Designing a minibinder against a type II haloacid dehalogenase

A proline on an exposed helix marks the middle of this site, with a second proline about a turn away and charged and polar side chains around them. The target is a type II haloacid dehalogenase from Cytophagales, and the binder is a helical miniprotein of 87 residues. All structures and binding effects described here are inferred by computation, not measured.

Target sequence: MNKLKLILFDVNETLLDLSPMEQRMNQAFENENAFKLWFYLMLQYAWVENSIGTYSNLGEVGKATMSMLNKQLGKSVTEQKQQELLRMIRSLKPHPDVKPALAQLKEAGFRLVSFTNSAQQVAEEQMRNAGLDEYLEEIMSVDLVQKYKPAPETYLKAINHLNASPEETLFIAAHGWDVAGAANAGLQTGFIDRPGQALYPLAPTPTYQGKTLLELASQLTTL

Starting binder: MSEAELILLRILRGYLDDQIEEAEDPVERERFEILKEMVEELIEFYEENGDDEDAKLGGFTPEEYFEMILEYFAFIMRRRRRRRRRR

Folding the sequences together gives this model.
Amino acid sequence: MNKLKLILFDVNETLLDLSPMEQRMNQAFENENAFKLWFYLMLQYAWVENSIGTYSNLGEVGKATMSMLNKQLGKSVTEQKQQELLRMIRSLKPHPDVKPALAQLKEAGFRLVSFTNSAQQVAEEQMRNAGLDEYLEEIMSVDLVQKYKPAPETYLKAINHLNASPEETLFIAAHGWDVAGAANAGLQTGFIDRPGQALYPLAPTPTYQGKTLLELASQLTTL
Amino acid sequence: MSEAELILLRILRGYLDDQIEEAEDPVERERFEILKEMVEELIEFYEENGDDEDAKLGGFTPEEYFEMILEYFAFIMRRRRRRRRRR
């Protein structure tokens, strides 16, 4: 019944702490909500790409939407400063629970793979800079699919590439929309209740929940 | 975070240094190295933010982070007990 072999991890906010970038971006835009607005705008336009049948990688979408935010807020943040802010995404630190959890899960024999909307090169740089690449069998991006999560084919093509079935796969994320997408694709799901995040109440309840990845690792390794 | 907790963290760091140096099993050494990184990060946080009650580390209060350190330490010690009984 519970024959999990593969764990897929979302990256941004799930594994990596976005708060330093949030602080710097709010400062630069002189608006305490600038980062949150930008992050939602970036996701919104990633999903516009899905709906209109185009694909620009998340680096391009992120750059474009930061420029849009600058205009929408009536700010004059220079293009150079915007690029400096965007580069921060590549060197974010993991949350403190992540390394111990990944080590525990790897020791238990799970296959560990990251799966992100970020472009492949960015994802690889993020995992290397965070010191997480040594725990991961593979670092995957939706670039493989040319379509953004939560479109169901993204999860299905990722696990097919890994020679795994939905029933053997757990997807872990801190975003309600991502958990909902993975559940809809037939994967088992885990939710990390990071501050400011929430489940989508109309989607299936995740199999595993906790406030930290270490709590989920403990649940997964004591059974 | 109290001054007592910072003292305990520094003591734990010293203990972890010894365990890392003495470890013969690479997996056990890695566990202690990860725990040491967590301890050092919390020590640095207190040294930089000691009088700021609202400061957080990665979205965690210092007390929540200290609890994570203790939980992972307990995990390490349980794995060590299992290994010793087989050897």

The central proline is the target's P100, and its neighbour is P96. Binder helix 2 brings I34 and M38 against P100, while helix 3 adds Y72. The binder's Y65 and M68, also on helix 3, join F60 from the preceding loop over P96. Each candidate is compared with the template, the best design so far, which initially is the starting binder.

The first candidate combines I34V, E37N and M38Q on helix 2 and ranks far lower. In the template, I34 rests on the target's K99 and P100, E37 forms a salt bridge with K99, and M38 lies against P100. The candidate has no reliable pose. Trimming the nonpolar cover while removing a charge pair plausibly explains this, but the three effects cannot be separated.

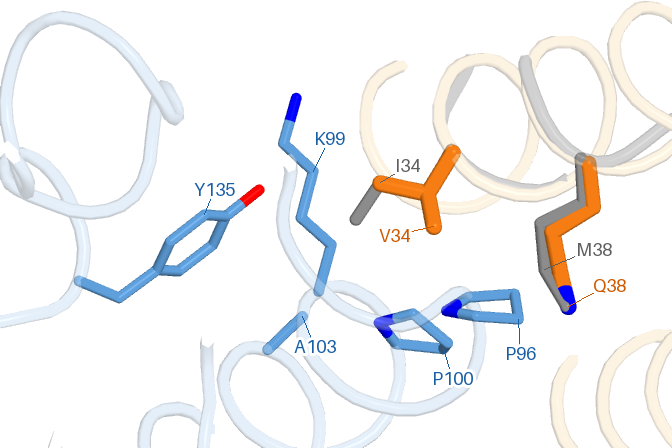
I34V and M38Q, laid onto the earlier design's pose near the target's K99 and P100, with old side chains gray, new ones orange and target residues blue. Here and below, any dashes link polar atoms that lie close in one sampled model; the text follows the consensus of the predictions, so the two can differ.

I34M alone is predicted to destabilize the complex severely. Isoleucine fits against the target's K99 and P100, whereas with methionine the binder cannot be placed with confidence. Both side chains are hydrophobic, so this position probably depends on isoleucine's particular branched shape.

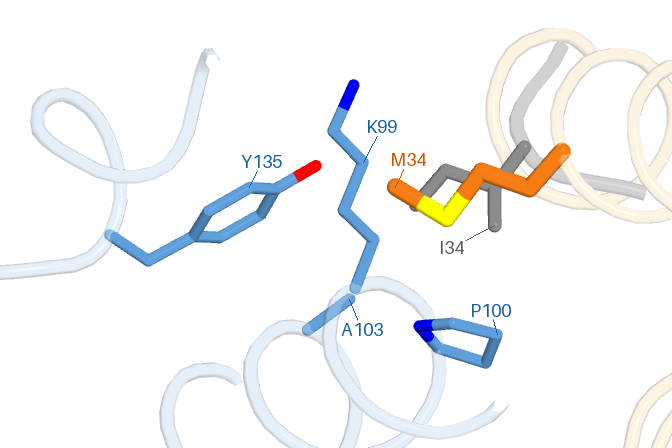
I34M beside the target's K99, P100, A103 and Y135.

On helix 3, M68R underperforms badly in silico. Methionine lies across the target's P96 and D97, and although arginine might seem a natural partner for that aspartate, no dependable pose emerges. A long, charged side chain may be too costly to fit against the proline ring.

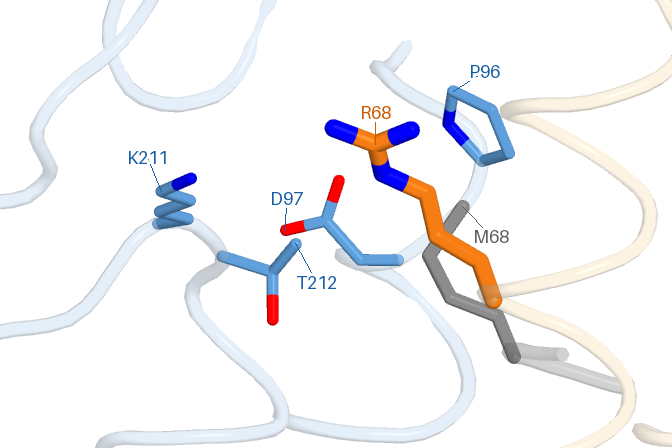
M68R with the target's P96, D97, K211 and T212.

At the same position, M68L ranks higher and becomes the template. Leucine keeps the contacts with the target's P96 and D97 and also reaches L214. Nearby, the binder's F60 now meets D97, and its E71 meets L214. A compact, branched side chain seems to let this whole region settle more closely onto the target.

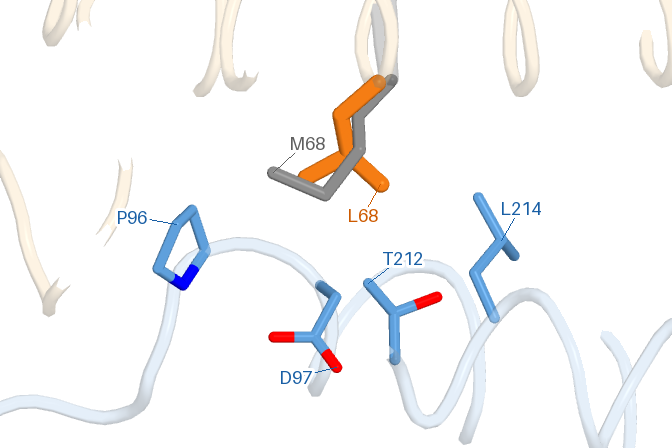
M68L among the target's P96, D97, T212 and L214.

E30M, on helix 2, is predicted to be harmful. The glutamate sits uncomfortably near the like charge of the target's E134, but it also hydrogen bonds to the target's Y135. Methionine gives up both interactions and only grazes the target's A103. The hydrogen bond appears to be worth more than the repulsion costs.

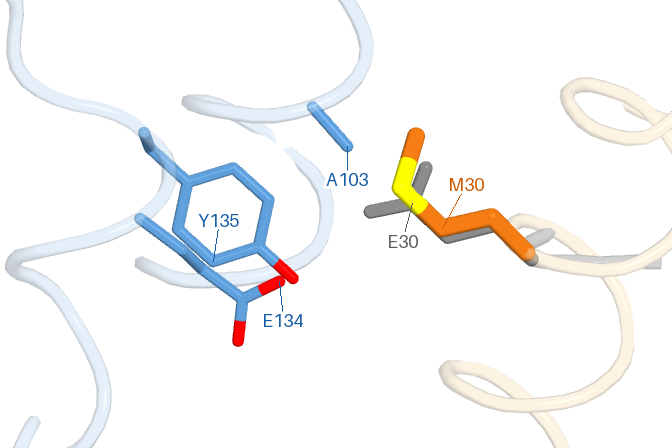
E30M near the target's A103, E134 and Y135.

The helix 3 mutation F75L is predicted to be harmless but brings no gain, so the template keeps phenylalanine. Either side chain rests against the target's Q104, which suggests that this contact does not need an aromatic ring.

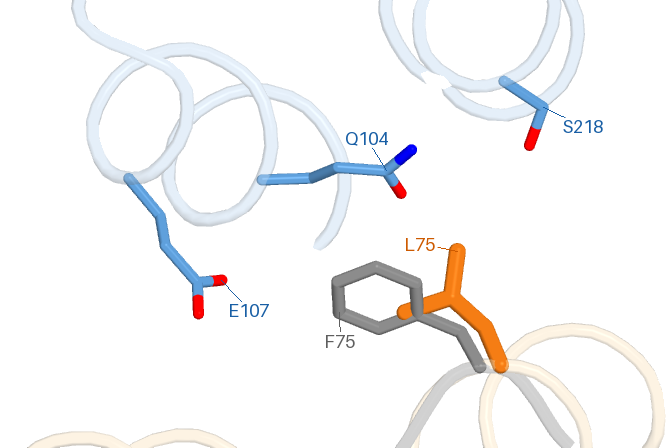
F75L alongside the target's Q104, E107 and S218.

With E30L, the design ranks lower. The hydrogen bond to the target's Y135 disappears, and leucine finds no lasting contact to replace it. As with methionine, removing the charge near the target's E134 is apparently poor compensation for losing a polar partner for the tyrosine hydroxyl.

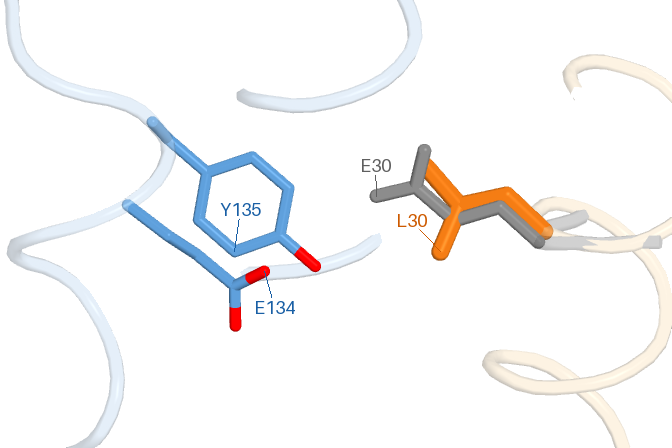
E30L with the target's E134 and Y135.

In the loop, F60L underperforms in silico. Phenylalanine spans the target's P96, D97 and T212, while leucine just brushes P96. The length and flat face of the ring are probably what allow the loop to cover this patch.

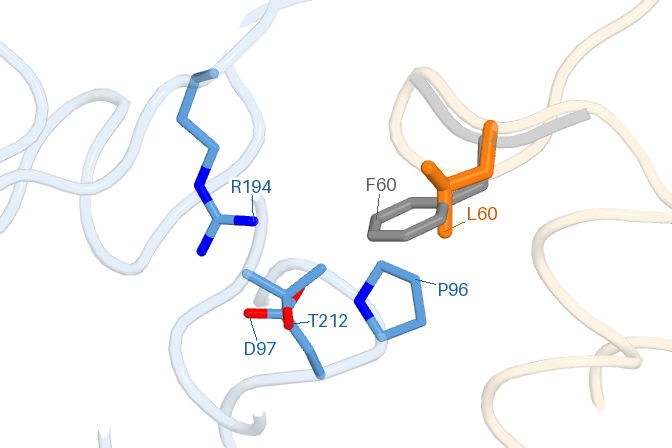
F60L near the target's P96, D97, R194 and T212.

L68Y ranks far below the template. Leucine nestles among the target's P96, D97 and L214, but the tyrosine version yields no trustworthy pose. Taken with methionine and arginine, this suggests a confined space suited to a medium aliphatic side chain, with little allowance for bulk or polarity.

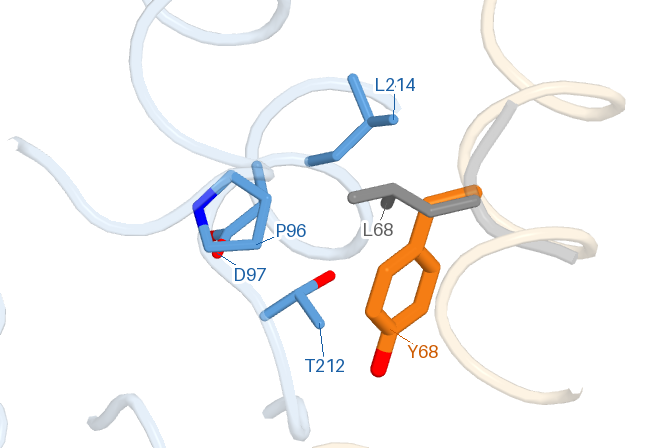
L68Y among the target's P96, D97, T212 and L214.

Together, V27A, F60L and Y72F are predicted to destabilize the complex. Position 27, on helix 2, skims the target's E107 with either residue, and F72 retains tyrosine's packing against the target's P100 and L214. L60 again keeps only a faint touch on P96. The binder's G58 loses a backbone hydrogen bond to the target's H95, while its E71 gains a hydrogen bond to the target's S218. F60L is unfavorable alone and could account for the result, so the other mutations remain unjudged.

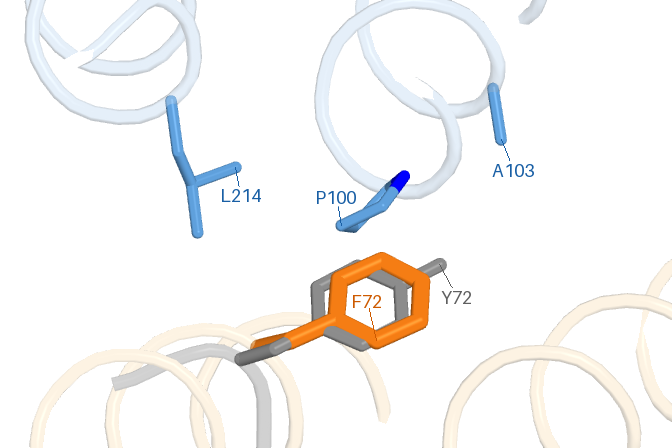
Y72F beside the target's P100, A103 and L214.

A candidate carrying E37I, L57I and F75E ranks lower. I37 forfeits the salt bridge to the target's K99, the loop residue I57 loses leucine's light contact with the target's P96, and E75 hardly reaches the target's Q104, where phenylalanine rests in the template. Each mutation takes something from the interface, and none can be singled out.

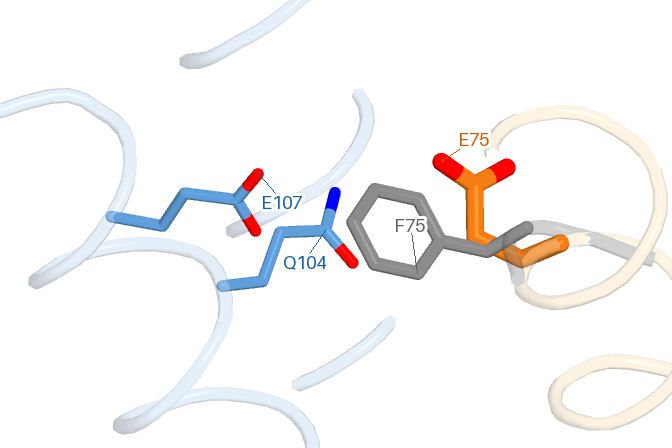
F75E near the target's Q104 and E107.

L57Y outperforms the template in silico and is carried forward. Where leucine only glances off the target's P96, tyrosine packs against it. Aromatic faces pair well with proline rings, and the larger side chain likely closes a gap that neither leucine nor isoleucine fills.

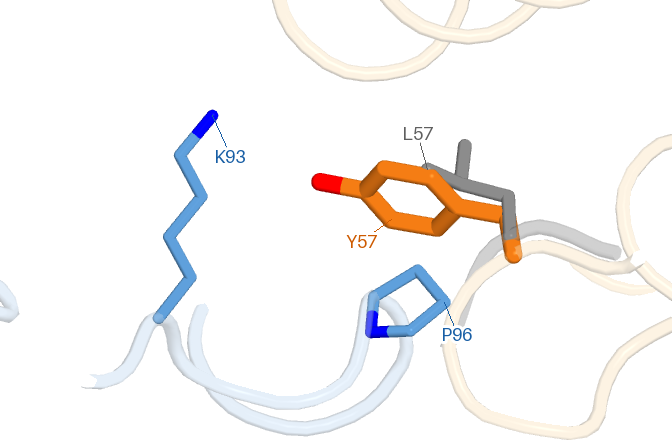
L57Y with the target's K93 and P96.

V27Q leaves the ranking about where it is and is not adopted. In the current template, valine leans on the target's E107, and glutamine does the same. Its amide adds no evident hydrogen bond, consistent with a tolerant position at the rim.

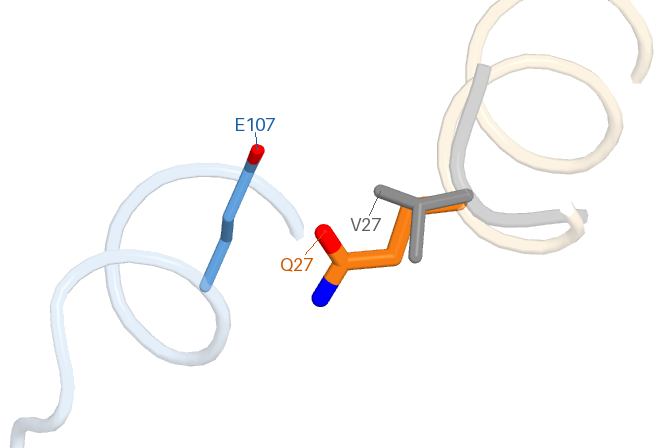
V27Q next to the target's E107.

Y72L is predicted to be very harmful. Tyrosine bridges the target's P100 and L214, but leucine reaches only P100. The loss spreads: the binder's L68 and E71 both come away from L214, and its F60 leaves the target's D97. Since phenylalanine preserves the local packing at position 72, the aromatic ring is probably what seats helix 3.

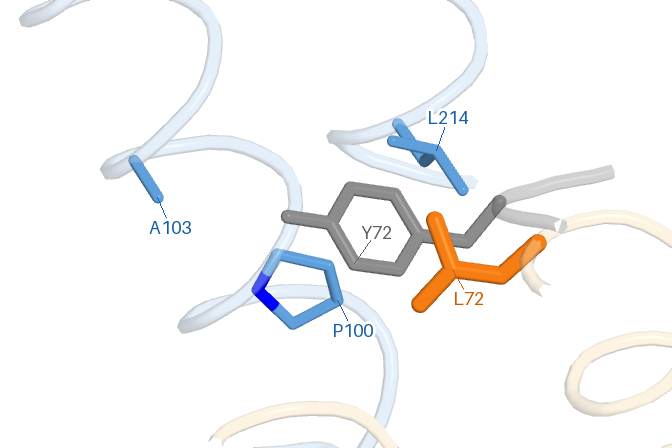
Y72L with the target's P100, A103 and L214.

Combining L68M, E71H and R79Y on helix 3 gives a candidate that ranks far lower. H71 stays against the target's L214 and adds a hydrogen bond to S218. Y79 trades arginine's marginal contact with the target's T221 for packing and a hydrogen bond at E107. However, M68 loses L214, and the binder's F60 loses D97, undoing gains that came with leucine. The reversion likely contributes, though the contacts do not fully explain so large a drop.

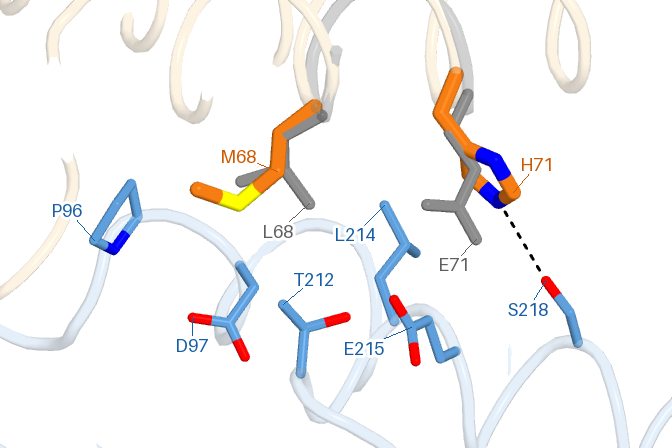
L68M and E71H near the target's P96, D97, L214 and S218.

On helix 1, D17E is predicted to be roughly neutral, and the template stays as it is. Neither acid makes a persistent contact with the target. The binder's L68 does slip off the target's L214, a caution against attributing too much to that contact alone.

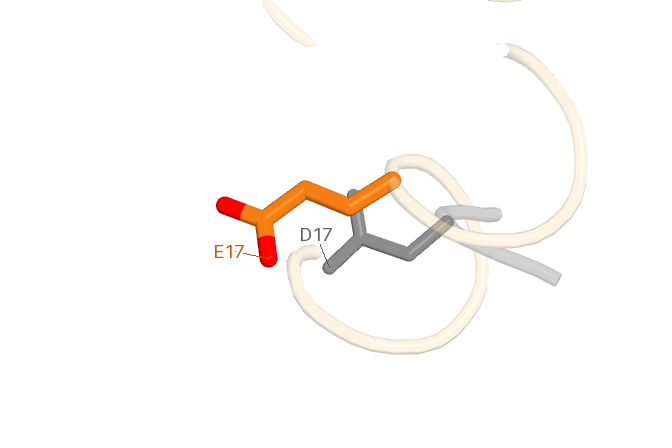
D17E, with no target residue close enough to be drawn.

V27Q, R31F and K36L, all on helix 2, are together predicted to stabilize the complex, and all are kept. Q27 lies against the target's E107 as valine does, and position 36 stays clear of the target with either residue. F31 gives up arginine's salt bridge to E107 but spreads across the target's A103, Q104 and E107. The binder's R79 takes over the salt bridge, and its Y72 gains a hydrogen bond to the backbone of the target's P100. The contacts change most around R31F, but it is never tested alone, so the credit belongs to the combination.

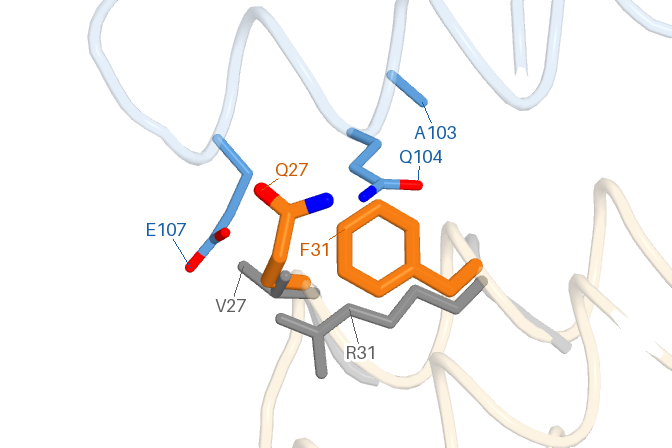
R31F and V27Q beside the target's A103, Q104 and E107.

This candidate is the best overall. It carries V27Q, R31F, K36L, L57Y and M68L, ranks far higher than the starting binder, and has a confidently predicted interface.

Final binder: MSEAELILLRILRGYLDDQIEEAEDPQEREFFEILLEMVEELIEFYEENGDDEDAKYGGFTPEEYFELILEYFAFIMRRRRRRRRRR

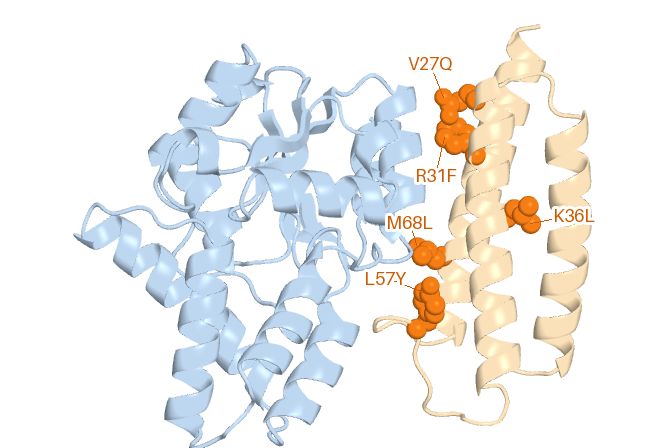
The whole final complex, with the target pale blue, the binder pale orange and side chains that differ from the start as orange spheres.

The predictions favor a binder that covers the target's P96 and P100 with closely fitted, largely nonpolar side chains. Over P100, that means the binder's I34 and M38, together with a tyrosine at 72 that also reaches the target's L214. Over P96, it means the binder's F60 and Y65 and a leucine at 68. Tyrosine at 57 is favored too, although its packing is not among the main contacts of the final model. Toward the target's Q104 and E107, the best design uses phenylalanine at 31, introduced alongside Q27 and L36, and position 75 accepts phenylalanine or leucine.

Around this core, the favored design keeps polar partners: the binder's E30 for the target's Y135, E37 for K99, and R79 for E107, though only E30 is tested in isolation. The changes to avoid, by these predictions, are methionine at 34, charged or bulky residues at 68, leucine in place of the rings at 60 and 72, and a hydrophobic replacement for the glutamate at 30.